User: Which surface of the STAS domain-containing protein from Bacteroidales does this antibody Fv cover?

Target: MDNQFTVQQDGNMLSIVLGEQLTTNNAPALMEELNQYKGKGIEKVVFDATKLAYIASSGIRTIIFAKQKLGGNPVIEFVNCGADIRSVFEMTGLQNYISFVSK

Starting Fv: VH: QVQLQESGPGLVKPSETLSLTCTVSGGYDDDVIDSWIRQPPGKGLEWIGYILVGELPVYNPSLKSRVTISVDTAKNQFSLNLNSVTAADTAVYYCARTQIIMDAYHRPVKVTDVWGQGTPVTVSS VL: DIVMTQSPLSLPVTPGEPASMSCRSSQSPLFGGDFSPVDWYLQKPGQSPQLLIYLAGQRASGVSDRFSGSGSGTNFTLKISRVEAEDVGVYYCMQFRQTPQTFGPGTKVDIK

Structure prediction before any mutation:
Amino acid sequence: MDNQFTVQQDGNMLSIVLGEQLTTNNAPALMEELNQYKGKGIEKVVFDATKLAYIASSGIRTIIFAKQKLGGNPVIEFVNCGADIRSVFEMTGLQNYISFVSK
Amino acid sequence: QVQLQESGPGLVKPSETLSLTCTVSGGYDDDVIDSWIRQPPGKGLEWIGYILVGELPVYNPSLKSRVTISVDTAKNQFSLNLNSVTAADTAVYYCARTQIIMDAYHRPVKVTDVWGQGTPVTVSS
Amino acid sequence: DIVMTQSPLSLPVTPGEPASMSCRSSQSPLFGGDFSPVDWYLQKPGQSPQLLIYLAGQRASGVSDRFSGSGSGTNFTLKISRVEAEDVGVYYCMQFRQTPQTFGPGTKVDIK
Repeated sequence: MDNQFTVQQDGNMLSIVLGEQLTTNNAPALMEELNQYKGKGIEKVVFDATKLAYIASSGIRTIIFAKQKLGGNPVIEFVNCGADIRSVFEMTGLQNYISFVSK
Repeated sequence: QVQLQESGPGLVKPSETLSLTCTVSGGYDDDVIDSWIRQPPGKGLEWIGYILVGELPVYNPSLKSRVTISVDTAKNQFSLNLNSVTAADTAVYYCARTQIIMDAYHRPVKVTDVWGQGTPVTVSS
Repeated sequence: DIVMTQSPLSLPVTPGEPASMSCRSSQSPLFGGDFSPVDWYLQKPGQSPQLLIYLAGQRASGVSDRFSGSGSGTNFTLKISRVEAEDVGVYYCMQFRQTPQTFGPGTKVDIK
């Protein structure tokens, strides 16, 4: 199962490309990397979820960290998010904090 | 084993703020979802909202403009504030613990198996 | 919002006999084809609600095998194979497919 991710900054935006999973296997590492961007004027975080097939509570915690702890109350965007992942957000209410985009 | 206990005033005047605290026995864990639910006298249950992993509140839209849920991890507590109360807010208020897990097929399961004893609140002049 | 309804609202029972009650959602809460995000709670007189059944059919820890749940789509059933006096109270179904989570109005079970 692909658990790789990349993080790139483009001005006030973070671009995160996710693999097939965001779980206990990789979410702590992503959160640690995101922590380095606290206070750096991030206004938008884009998760490319094209490959994302499943997300656990640790992955949900990582998204919440991006929303609440980076500072600046950034817009959280999910690109190409599949229906099953959207349903997890709907069940938790997290979709109220997320914008979904198709490319 | 985790136990929850509500505390706060039993009588609140109309237009004031209802403030309740839920104390968690056995420590606060950031991996859980802590909820507030209420029950008007002789009526059913209404979900007020919860706080996802101690950080991000999600509120019932019917109450969203008046409600705040927050966490104090140092005290093992989470709180409910409900502004501008009316007689319609008279109820027994429960705190509860919810856990979200995913099975191998990415199906989320929410299990709310720990409830406080409930605290009655009356809104009266 | 998903509206949950329950039938009957009042269910007089005789100890030792079976009991059955139903719950209906205003739209399908299905997730993943075979997943029903519907729970059942019992609130005994003077007590907090307690979880009986989750995922429409799974008994919570410590719950008697006299209780069973079934259903999918928009229709859900809770059965008690042999009613005992301790089963008196109000039974609520609840959906968690989406927020706001919503409860049915309850089925009040009383000894006849």

Model: It covers a mostly helical patch, with Ile64, Met91 and Tyr97 flanked by charged Arg61, Lys69 and Glu90. Structures and binding effects alike are computed, not measured. Antibody residues carry HC or LC, for heavy or light chain, and are numbered sequentially along each; all others are the target's.

User: What does HC I100H/LC R97W do?

Model: It is predicted to weaken binding greatly, with no reliable pose. HC Ile100 only grazes Ser57, while LC Arg97 hydrogen-bonds to Ser87 and pairs with Glu90. Tryptophan cannot form that salt bridge, though either mutation could be responsible.

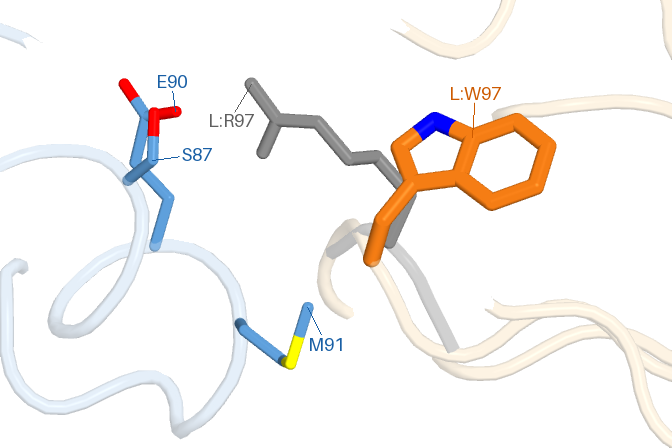
LC R97W overlaid on the parent pose near Ser87, Glu90 and Met91, with the old side chain gray, the new orange and the target blue. These views use one predicted model apiece and draw its polar contacts as dashes; the text follows the consensus of the predictions, so the two can differ.

User: And HC V58E/H106G?

Model: This variant ranks far worse and cannot be placed confidently. Glutamate brings charge to where HC Val58 rests on Gly93, and glycine removes the ring lying against Tyr54. Both are plausible costs.

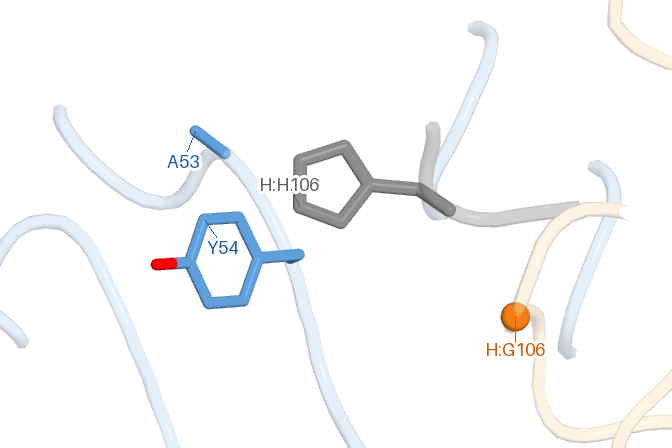
HC H106G overlaid on the parent pose beside Ala53 and Tyr54.

User: What about HC V58E/LC F96S?

Model: The predicted effect is strongly negative, again without a dependable pose. Serine gives up the aromatic packing of LC Phe96 on Met91. HC Glu58 is suspect in both variants but never appears alone.

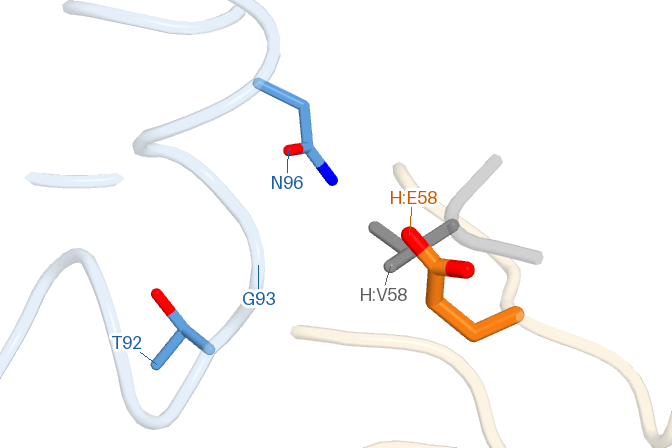
HC V58E with Thr92, Gly93 and Asn96.

User: How does LC G32S fare?

Model: It ranks about the same. Serine adds a hydrogen bond to Asp84 where this CDR-L1 glycine has no stable contact, perhaps merely replacing a bond to water. The parent sequence stays.

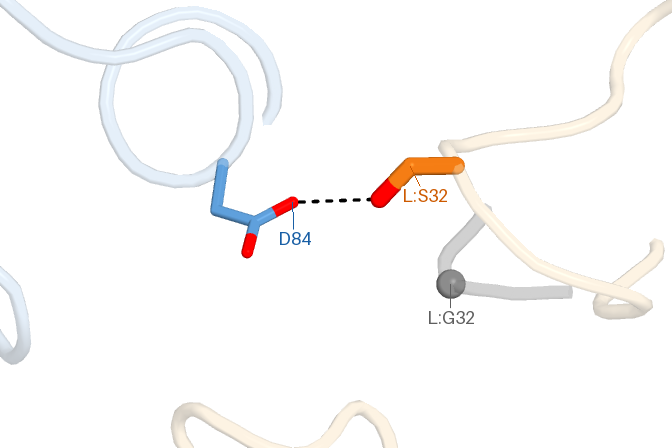
LC G32S beside Asp84.

User: And HC L56I/LC F31Y?

Model: Affinity is expected to fall sharply. HC Leu56, in CDR-H2, touches Ile64, Gln68 and Tyr97; isoleucine misses Gln68, and HC Leu52 loses Ile64. LC Tyr31 keeps the packing on Ser87, so suspicion leans toward the HC mutation, without proof.

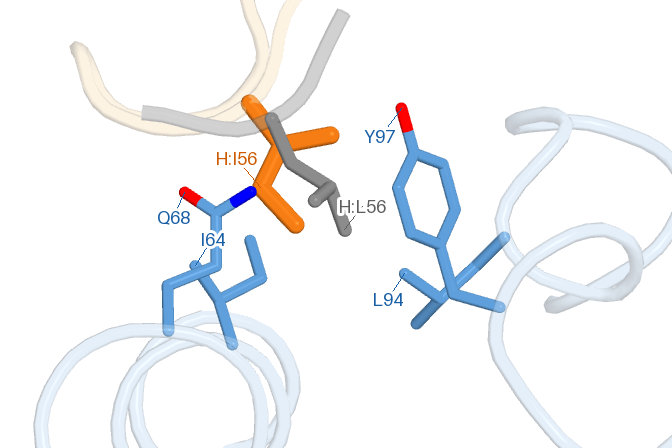
HC L56I among Ile64, Gln68, Leu94 and Tyr97.

User: What happens with HC L56F/V58A?

Model: It ranks much lower, and the pose shifts. Phenylalanine trades Ile64 for Lys67, alanine leaves Gly93, and HC Leu52 loses both Ile64 and Thr92. The ring may be too bulky or alanine too small.

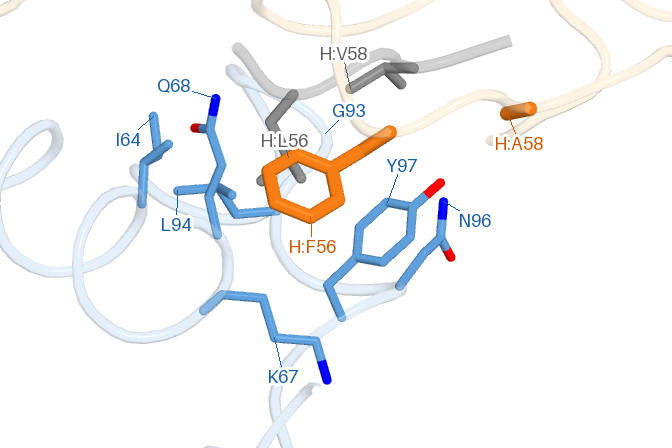
HC L56F/V58A near Ile64, Lys67, Gln68, Gly93 and Tyr97.

User: What about HC P108L?

Model: It is predicted to strengthen binding and becomes the parent sequence. In CDR-H3, proline packs on Met91, whereas leucine reaches Val88. HC Leu52 gains Ile60 and HC Tyr50 bonds to the Met91 backbone, though hydrogen bonds to Gln68 and Tyr97 disappear. A longer, more flexible hydrophobic residue probably fits this nonpolar patch better.

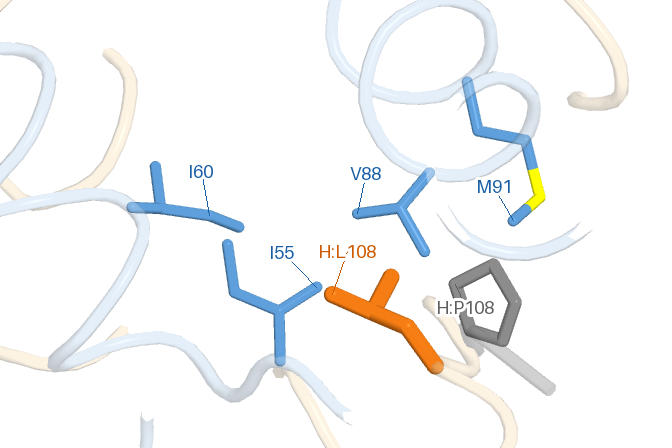
HC P108L with Ile55, Ile60, Val88 and Met91.

User: And HC M102Y?

Model: The variant ranks far below the new parent sequence, with no trustworthy pose. HC Met102 only brushes Ile55 and Ala56, so lost contacts explain little. A rigid ring may not fit where methionine can bend.

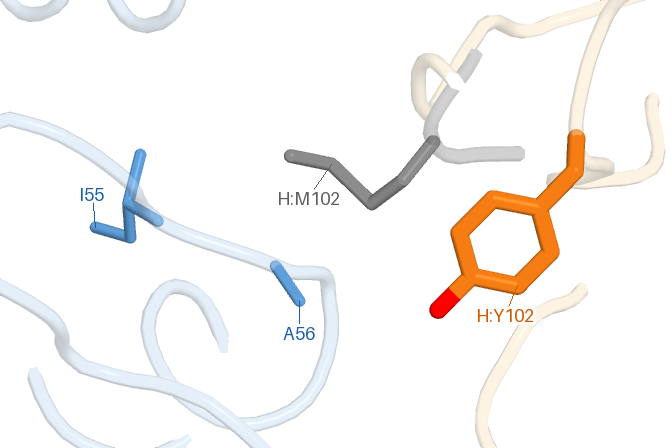
HC M102Y overlaid on the parent pose near Ile55 and Ala56.

User: What does HC L52N/LC F96W do?

Model: It is expected to reduce affinity greatly, and its pose is uncertain. Polar asparagine replaces a leucine nestled against Ile60, Ile64 and Thr92, while tryptophan enlarges the ring at Met91. Their effects cannot be separated.

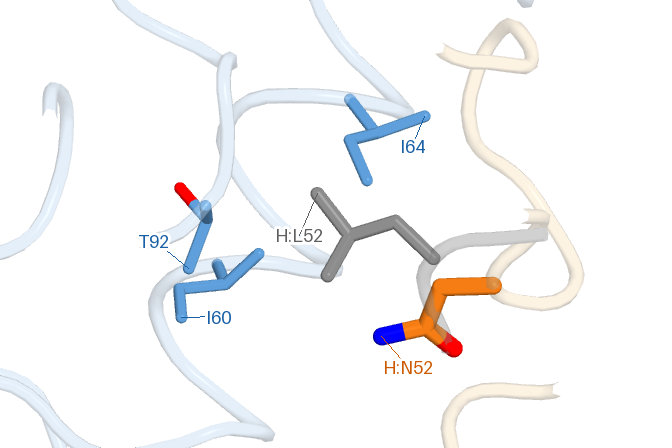
HC L52N overlaid on the parent pose near Ile60, Ile64 and Thr92.

User: How about HC D30W?

Model: It ranks far worse, with no convincing placement. HC Asp30, in CDR-H1, makes a backbone hydrogen bond with Arg61. Tryptophan could in principle keep that, so its bulk or the lost negative charge near arginine may be the trouble.

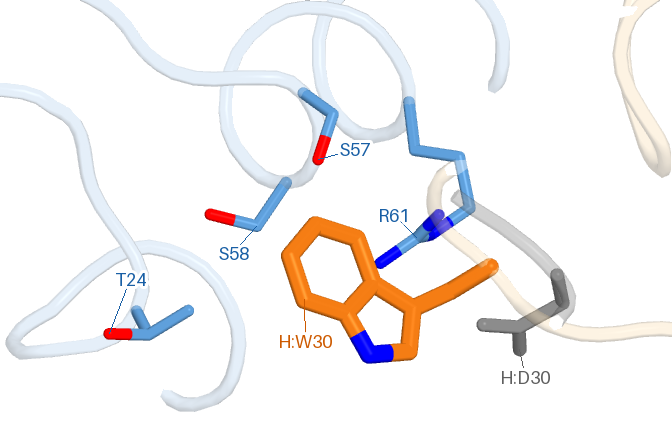
HC D30W overlaid on the parent pose near Ser57, Ser58 and Arg61.

User: And LC T99V?

Model: The predicted effect is negative. LC Thr99, in CDR-L3, packs on Gly93 and bonds to Glu90 backbone to backbone. Valine only skims Gly93 and Asn96, the pose moves, and HC Leu108 loses Val88. Since the two side chains have similar shapes, the hydroxyl may help position the loop.

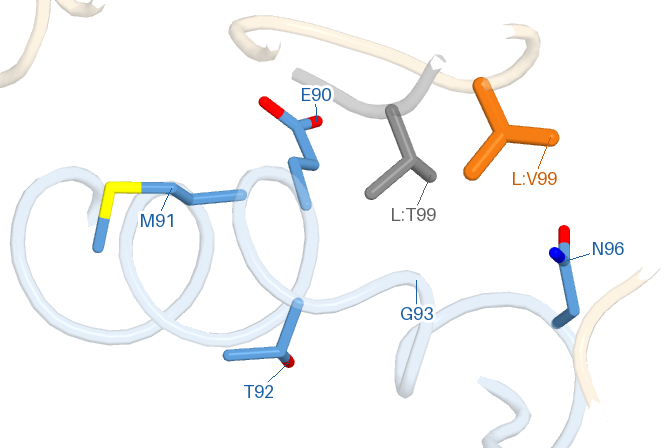
LC T99V near Glu90, Gly93 and Asn96.

User: What about HC Y50F/V58T?

Model: This pair ranks higher and becomes the parent sequence. Phenylalanine gives up tyrosine's hydrogen bonds to the Met91 and Thr92 backbones and packs on Thr92. Threonine settles against Gly93, which valine now hardly reaches. HC Pro57 regains its backbone bond to Tyr97, HC His106 bonds to the Ile55 backbone, and HC Met102 takes over Val88 from HC Leu108. The loops seem better seated, but neither mutation alone can be credited.

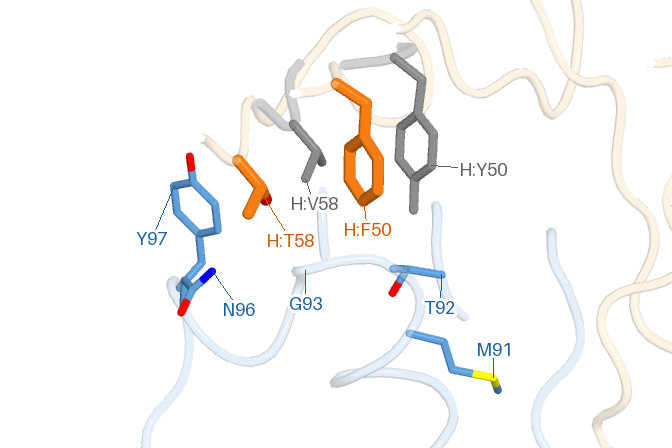
HC Y50F/V58T with Met91, Thr92, Gly93 and Tyr97.

User: What does HC L56I do by itself?

Model: It is predicted to weaken binding substantially. Isoleucine again keeps Ile64 and Tyr97 but misses Gln68, while HC His106 loses Val88 and LC Arg97 loses Ser87. A new salt bridge from HC Asp30 to Arg61 does not compensate. Branching next to the backbone apparently suits this site poorly.

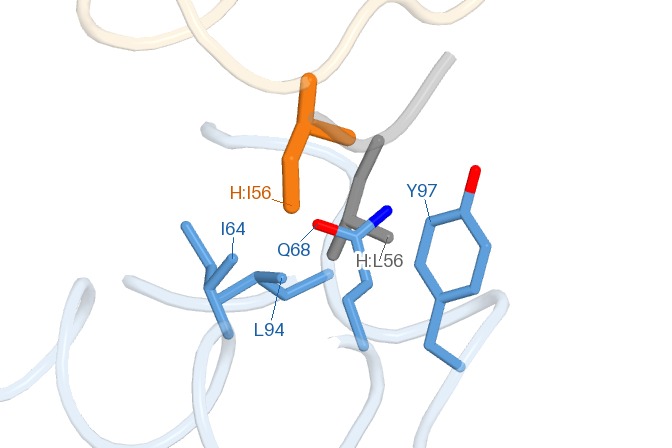
HC L56I among Ile64, Gln68, Leu94 and Tyr97.

User: And LC G32S/G33S?

Model: The ranking is essentially unchanged, so the parent sequence stays. Like the glycines, LC Ser32 only grazes Asp84 and LC Ser33 has no lasting contact. LC Arg97 loses its Ser87 bond at no evident cost.

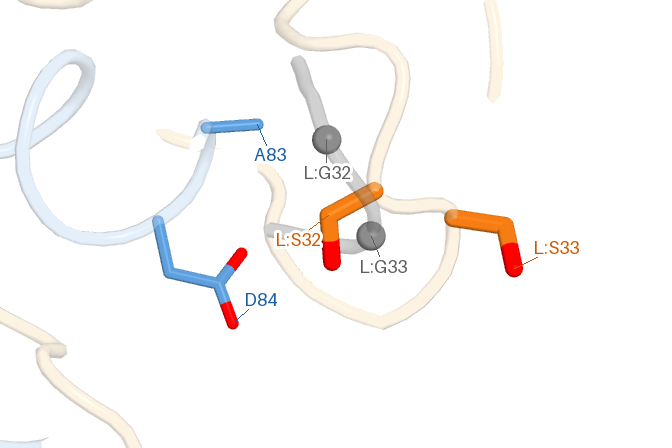
LC G32S/G33S near Ala83 and Asp84.

User: How does HC L52T fare?

Model: It ranks much worse. Threonine keeps Thr92 and adds a hydrogen bond to its backbone, but no longer reaches Ile64. HC Glu55 switches from Lys69 to Arg61, and HC His106 loses its Ile55 bond and Val88 packing. Leucine's hydrophobic reach seems worth more than the added bond.

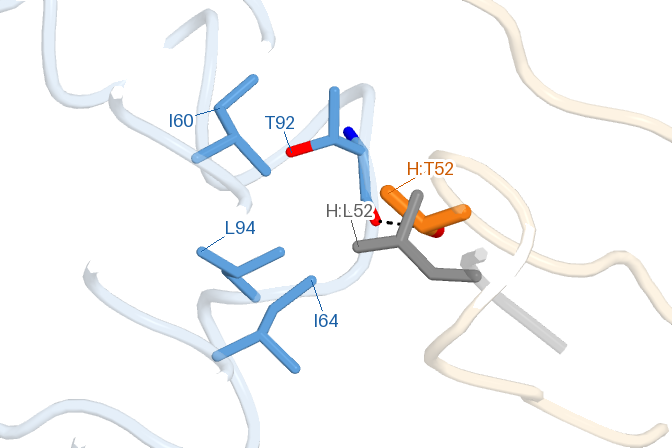
HC L52T with Ile60, Ile64, Thr92 and Leu94.

User: Which design is best overall, and what does this target want?

Model: The best carries HC Y50F/V58T/P108L and ranks far above the start, with a confidently predicted interface.

Final Fv: VH: QVQLQESGPGLVKPSETLSLTCTVSGGYDDDVIDSWIRQPPGKGLEWIGFILVGELPTYNPSLKSRVTISVDTAKNQFSLNLNSVTAADTAVYYCARTQIIMDAYHRLVKVTDVWGQGTPVTVSS VL: DIVMTQSPLSLPVTPGEPASMSCRSSQSPLFGGDFSPVDWYLQKPGQSPQLLIYLAGQRASGVSDRFSGSGSGTNFTLKISRVEAEDVGVYYCMQFRQTPQTFGPGTKVDIK

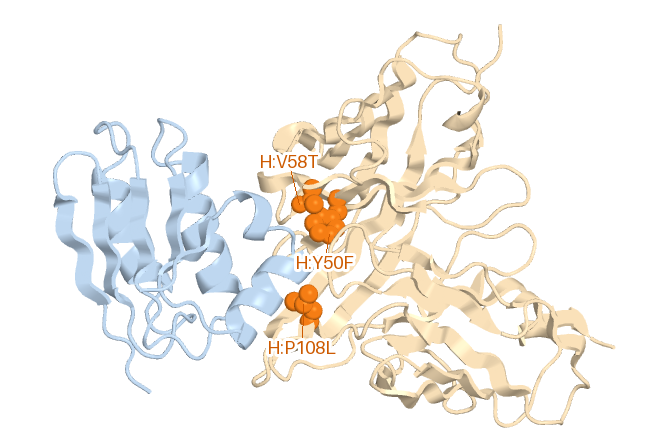
The final complex, with the target pale blue, the binder pale orange and the mutated side chains as orange spheres.

The predictions favor a closely fitted hydrophobic core. Leucine at HC 52 spans Ile64 and Thr92, and leucine at HC 56 spans Ile64, Gln68 and Tyr97. HC Phe50 and HC Thr58, supported only as a pair, cover Thr92 and Gly93. HC Leu108 ends up on Met91 alongside LC Phe96, while flexible HC Met102 and the HC His106 ring bridge the Tyr54 loop and Val88. Around this core, HC Glu55 pairs with Lys69 and LC Arg97 with Glu90.

The predictions argue against isoleucine at HC 56, threonine at HC 52, large aromatics at HC 30 or HC 102, and valine at LC 99. Glutamate at HC 58 is doubtful on paired evidence only, and serines at LC 32 and LC 33 add nothing. Overall, preserving the packing appears to matter more than gaining a hydrogen bond.